Biochemist: The target is a hemerythrin-like domain-containing protein from Rubricoccus marinus: MRGGMGEDMDTIHALLADHQAIERRVVDRSDGVETWTESDDPEVAARIREHVRQMDARLEDGRPIRRWDPLFAEIFEHADAITMEIEDTERGVRVVETSNDPYVVRLIQQHAHRAVSEFVDRGMDRAHEPTPLPEGY

The starting minibinder is: MEDLSEDVRRALAREYRRRRRANGGRPLSDDEYWALYKLARERSGDPELDFLFVLAFIAAHLDREYDNQ

Predicted complex (target, then binder):
């Protein structure tokens, strides 16, 4: 039970460092979001799959990360209301995140657009900045 | 909520400045931010210390201060 199991932070660091190799597509749903996060670099693709599963486990276990960020703090407060379905693709991962709570749907969509997509676009430069809650939330 | 003790904050600031001086005052690389995080994690004794929190601390308190001098 080794490899990167002990440090989710190693995986986060590696993906932020290689952010320019990551391709991402986000499609809003009425009940959540569907995303593809992929790379032509097989090592990056493997780390994307690992990262998504590490975050799913943290959500299931109530072990938050990035608690200083208002959006992440709020997401983890509502973890029980979020369903995450993960499917490997040839180049990475497809994720569908849903909720029956329309306020949680807004958190899911804000996270996909204003956090994860911005991390992919800007890497470490974005990672130190907080993410606002959705307008009117 | 995560926080850094005064001992950890001082150790991080000292190592940050040492690295900036050693590279001629240029911005630190991603690998150097990772090294600073590992110092903070070891010094704090918290194996769950959040890398992204330490990055935010460095940006808010160390990058800004150094770049404004």
């Amino acid at each position: 039970m080794r490899g990167g199991m002990g440090e989710d932070m190693d995986t986060i660091h590696a993906l932020l460092a290689d952010h320019q190799a990551i391709e991402r597509r986000v499609v809003d749903r009425s009940d959540g979001v569907e995303t593809w996060t992929e790379s032509d670099d097989p090592e990056v693709a493997a780390r994307i799959r690992e990262h998504v599963r590490q975050m799913d486990a943290r959500l299931e276990d109530g072990r938050p990360i990035r608690r200083w960020d208002p959006l992440f703090a709020e997401i983890f407060e509502h973890a029980d209301a979020i369903t995450m379905e993960i499917e490997d693709t040839e180049r990475g991962v497809r994720v569908v995140e849903t909720s029956n709570d329309p306020y949680v749907v807004r958190l899911i969509q804000q996270h996909a657009h204003r956090a994860v997509s911005e991390f992919v676009d800007r890497g470490m430069d974005r990672a130190h900045e907080p993410t606002p809650l959705p307008e009117g939330y | 909520m995560e926080d850094l003790s005064e001992d950890v904050r001082r150790a991080l600031a000292r190592e940050y400045r040492r690295r900036r001086r050693a590279n001629g005052g240029r911005p630190l690389s991603d690998d150097e931010y990772w090294a600073l995080y590992k110092l903070a994690r070891e010094r704090s004794g918290d194996p769950e210390l959040d890398f992204l929190f330490v990055l935010a601390f460095i940006a808010a308190h160390l990058d800004r201060e150094y770049d404004n001098q």

Where is the site?

Structural biologist: It spans target helix residues including M9, D10, H13, M124 and H128, and loop residues including G6, R66 and W68. Every structure and outcome here is computed, not measured. The starting binder, our first parent sequence, has no reliably predicted placement.

Biochemist: Take W34R, in the binder's second helix, where no contacts can be assigned yet. Is it predicted to compromise binding?

Structural biologist: Yes. The mutant also lacks a reliable placement, so contacts cannot explain the drop.

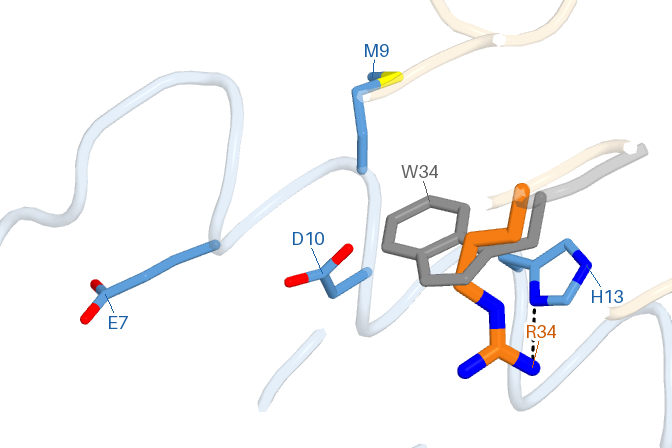
W34R near target D10 and H13, with the old side chain gray, the new one orange and target residues blue. Dashes in these pictures mark polar contacts in a single prediction; a bond that most other predictions lack is treated as absent in the text.

Biochemist: Is E2P/W34G, which also changes an N-terminal loop residue, expected to bind more tightly?

Structural biologist: No, about as tightly. Its position on the target remains uncertain.

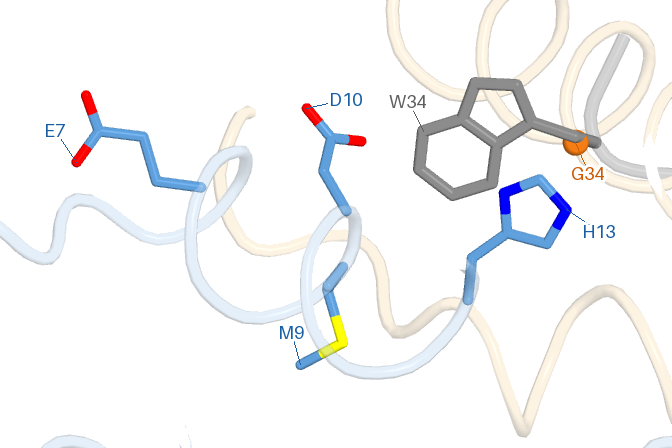
W34G near target M9, D10 and H13.

Biochemist: Would the model prefer Y37M/E48Q, in the second helix and the following loop?

Structural biologist: No, it favors the parent sequence. An aromatic ring and a negative charge go together, and without a dependable pose I cannot separate their effects.

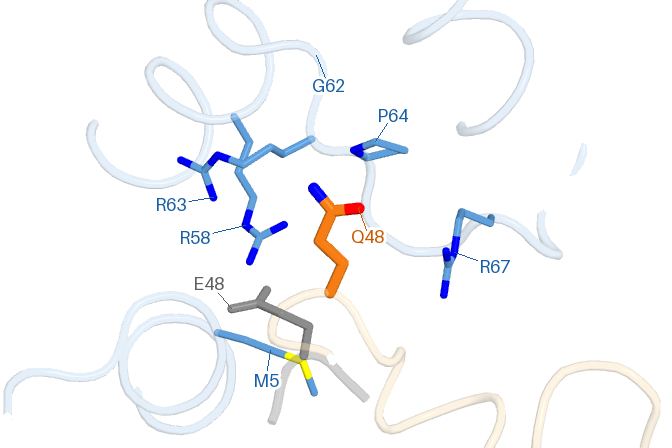
E48Q near target R58, R63 and R67.

Biochemist: Does W34G alone improve predicted affinity?

Structural biologist: Yes, and it becomes the parent sequence. The binder now settles into place, with G34 grazing target H13. Tryptophan and arginine may both be too bulky there. The comparison also suggests that E2P cancels the benefit.

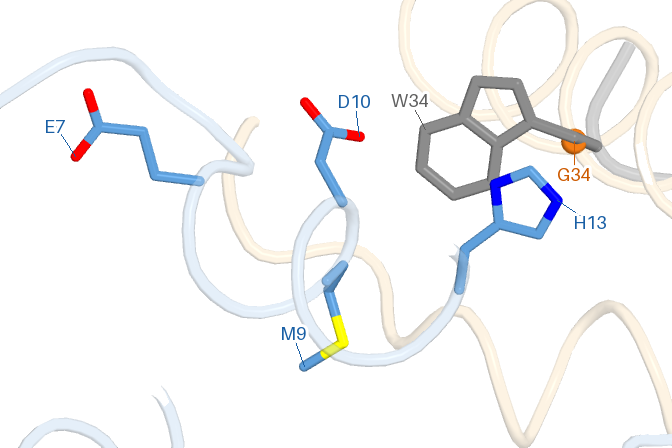
W34G near target D10 and H13.

Biochemist: Binder D30, in the second helix, packs against target A17 and M124, and its backbone hydrogen-bonds to H13. Does D30S compromise modelled binding?

Structural biologist: Yes. Serine keeps the backbone bond and the A17 contact and adds a hydrogen bond to H13, but loses M124. That packing may be worth more than the extra bond.

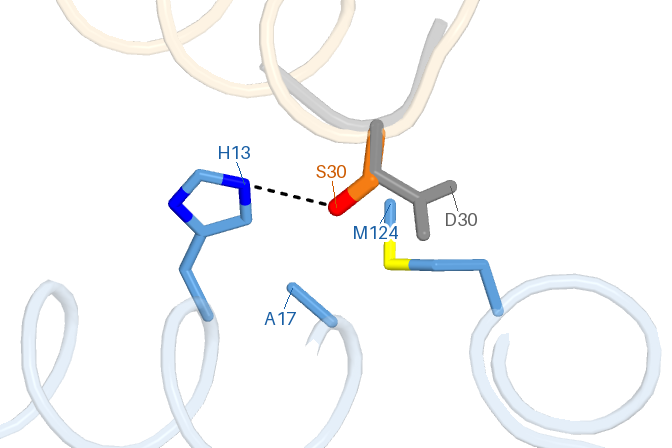
D30S with target H13, A17 and M124.

Biochemist: Binder R41, further along that helix, forms a salt bridge with target D10, and both touches and hydrogen-bonds to G6. Is R41A predicted to bind more tightly?

Structural biologist: No, less tightly, and the placement becomes uncertain. Alanine can supply neither polar interaction, which probably matters in this parent sequence.

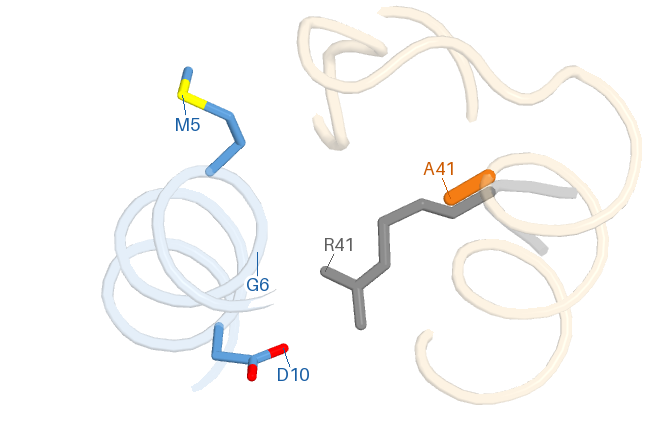
R41A with target G6 and D10.

Biochemist: Would D30S/R41A, altering both sets of contacts, be preferred in the predictions?

Structural biologist: No, the parent sequence is far ahead. The mutant has no trustworthy pose, consistent with two individually harmful substitutions compounding.

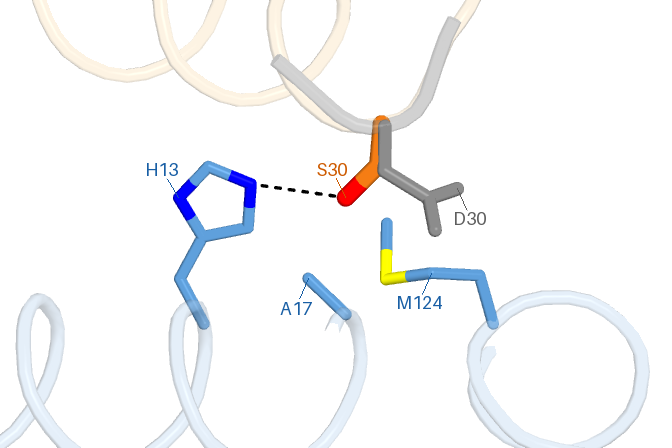
D30S with target H13, A17 and M124.

Biochemist: Binder loop residue L49 brushes target M9, while L52, in the third helix, rests against target I12 and R66. Does L49F/L52F improve computed affinity?

Structural biologist: No, it drops, and the pose is no longer dependable. The larger rings may crowd the interface, though either could be responsible.

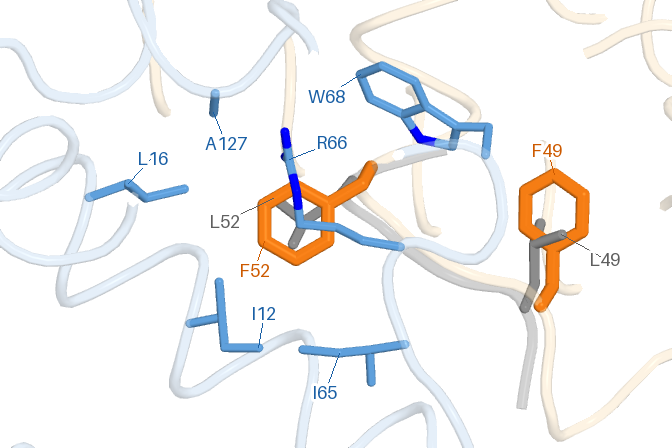
L49F/L52F, with target I12, R66 and W68.

Biochemist: Binder F53, also in the third helix, packs against target W68. Is F53L expected to compromise binding?

Structural biologist: Yes. Leucine still touches W68, so the contacts alone don't explain it. A flat aromatic ring may fit the tryptophan better.

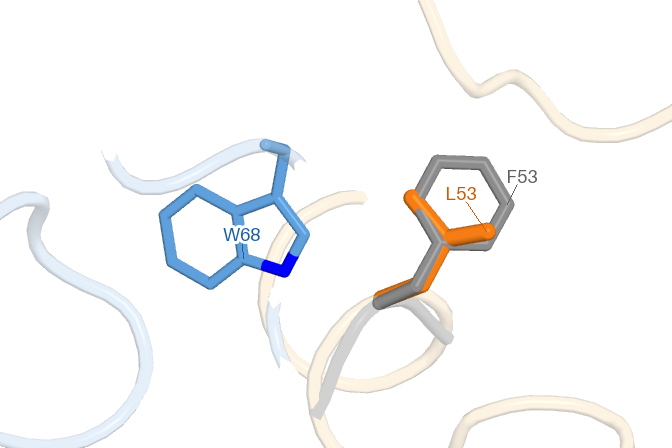
F53L with target W68.

Biochemist: D30S/K38R pairs the serine substitution with a change at binder K38, which just reaches target D10. Is predicted binding tighter?

Structural biologist: No, weaker, with no secure placement. D30S is already unfavorable alone, so this says little about arginine.

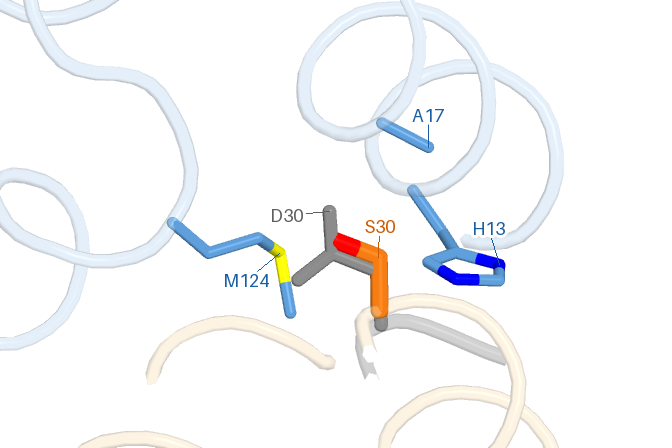
D30S with target H13, A17 and M124.

Biochemist: Binder Y33 lies against target M124, and binder F51 against target M9, H13 and M124. Would the model prefer Y33L/F51Q?

Structural biologist: No, it strongly favors the parent sequence and cannot place the mutant reliably. Removing both rings probably strips hydrophobic cover from the methionines, though their shares are unknown.

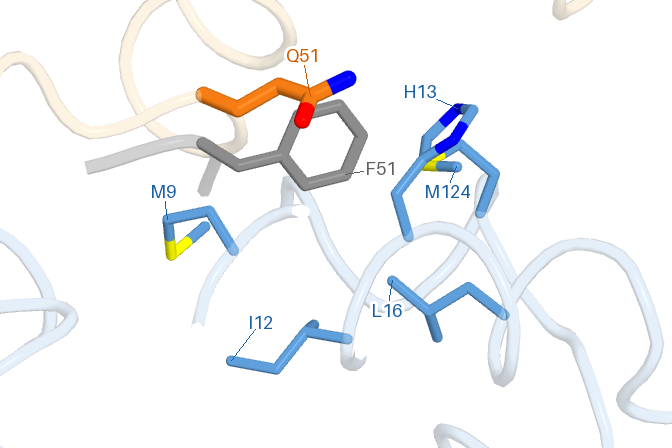
F51Q with target M9, H13 and M124.

Biochemist: R41A/L52T replaces the arginine contacting target G6 and D10, and the leucine against target I12 and R66. Does predicted affinity improve?

Structural biologist: Yes, greatly, and this becomes the parent sequence. T52 hydrogen-bonds to target R66 and W68 and packs against W68. A41 makes no lasting contact, but binder K38 now forms a salt bridge with target D10. Binder F51 gains target L16, while binder L55 loses target A127.

Since R41A alone is unfavorable, threonine probably drives the gain, its small side chain offering a hydroxyl to the target loop. Without L52T alone, I cannot say whether alanine helps in this combination.

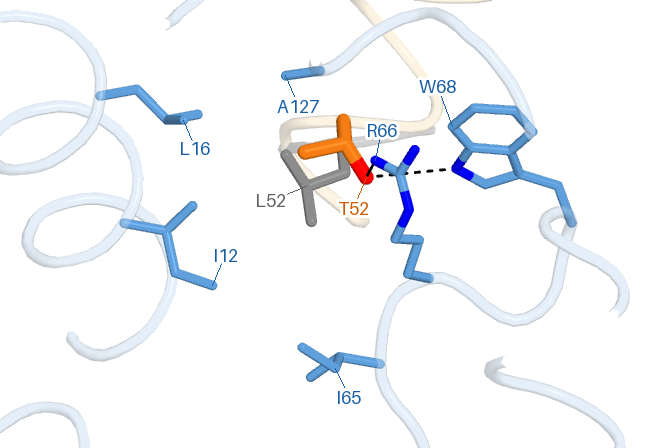
L52T with target I12, R66 and W68.

Biochemist: G34R/F53E puts charges where the binder skims target H13 and packs against target W68. Does it compromise computed binding?

Structural biologist: Yes, severely, leaving no credible pose. Either could contribute, since arginine restores bulk at 34 and glutamate is a poor partner for a tryptophan face.

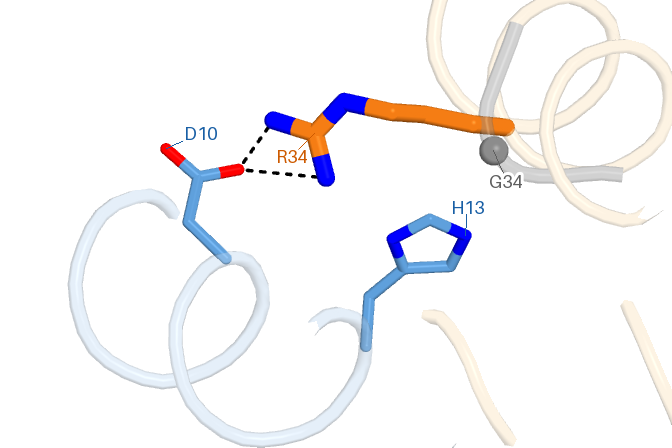
G34R with target D10 and H13.

Biochemist: Binder L55, in the third helix, contacts target M124 and H128. Is L55Q expected to bind more tightly?

Structural biologist: No, much less tightly. Glutamine keeps M124 but loses H128, and binder D50 loses target M9. A polar amide seems ill suited to this packing role.

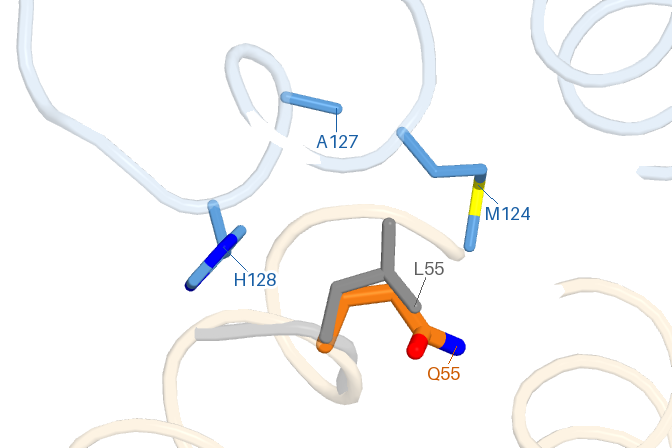
L55Q with target M124, A127 and H128.

Biochemist: G45Y/F53H changes a binder loop glycine with no stable contact, along with the ring against target W68. Would the predictions prefer it?

Structural biologist: No, the parent sequence wins by a wide margin, and the mutant's placement is uncertain. Histidine is more polar than phenylalanine, and tyrosine might strain the loop, but neither is isolated.

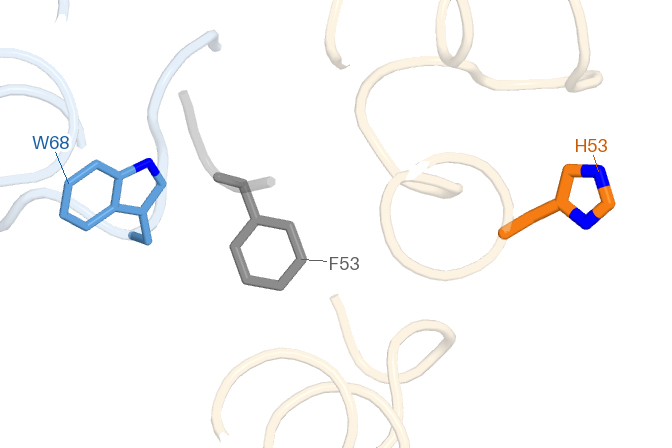
F53H with target W68, the mutant laid onto the earlier design's pose.

Biochemist: Binder T52 hydrogen-bonds to target R66 and W68. Does T52E improve modelled affinity?

Structural biologist: No, it falls sharply. Glutamate forms a salt bridge with R66 and touches target I12, R66 and A127, but loses both hydrogen bonds and the W68 packing. Binder D50 also loses target M9. Threonine's compact fit apparently matters more than charge pairing.

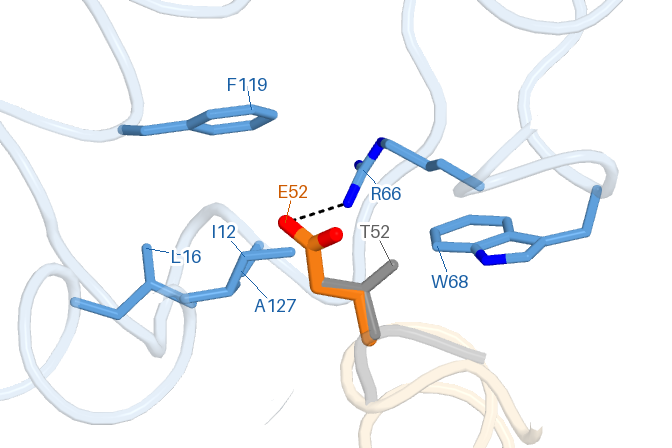
T52E with target I12, R66, W68 and A127.

Biochemist: Binder loop residue D50 touches target M9 and hydrogen-bonds to the backbone of R66. Is D50E predicted to compromise binding?

Structural biologist: Yes, heavily, and no reliable pose remains. The charge is unchanged, so the extra methylene probably spoils the hydrogen-bond geometry.

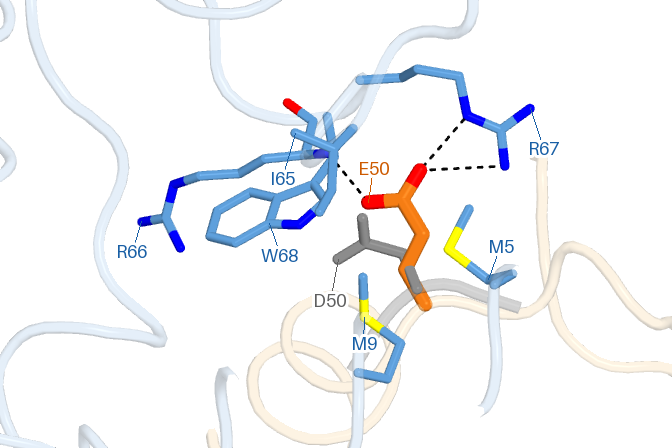
D50E with target M9 and R66.

Biochemist: Which design is best overall?

Structural biologist: W34G/R41A/L52T, with a confidently modelled interface and far better predicted binding than the start: MEDLSEDVRRALAREYRRRRRANGGRPLSDDEYGALYKLAAERSGDPELDFTFVLAFIAAHLDREYDNQ

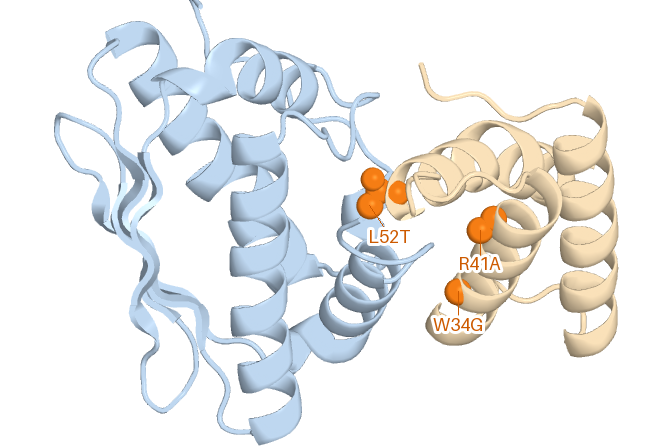
The final complex, with the target pale blue, the binder pale orange and side chains differing from the start as orange spheres.

Biochemist: What does this target want from a binder?

Structural biologist: The predictions favor hydrophobic packing from binder Y33, Y37, F51 and L55 over the surface around target M9 and M124, with F53 against target W68. They favor short polar side chains beside the target loop, with D50 bonding to R66, and T52 to R66 and W68. Binder D30 is preferred to serine near target H13, and glycine to the bulky residues tried at 34.

In the final model, binder K38 and E48 pair with target D10 and R58, and binder E2 bonds to the W68 backbone, though none is tested alone. The predictions argue against glutamate at 50 or 52, replacing the ring at 53, and adding polarity at 51 or 55.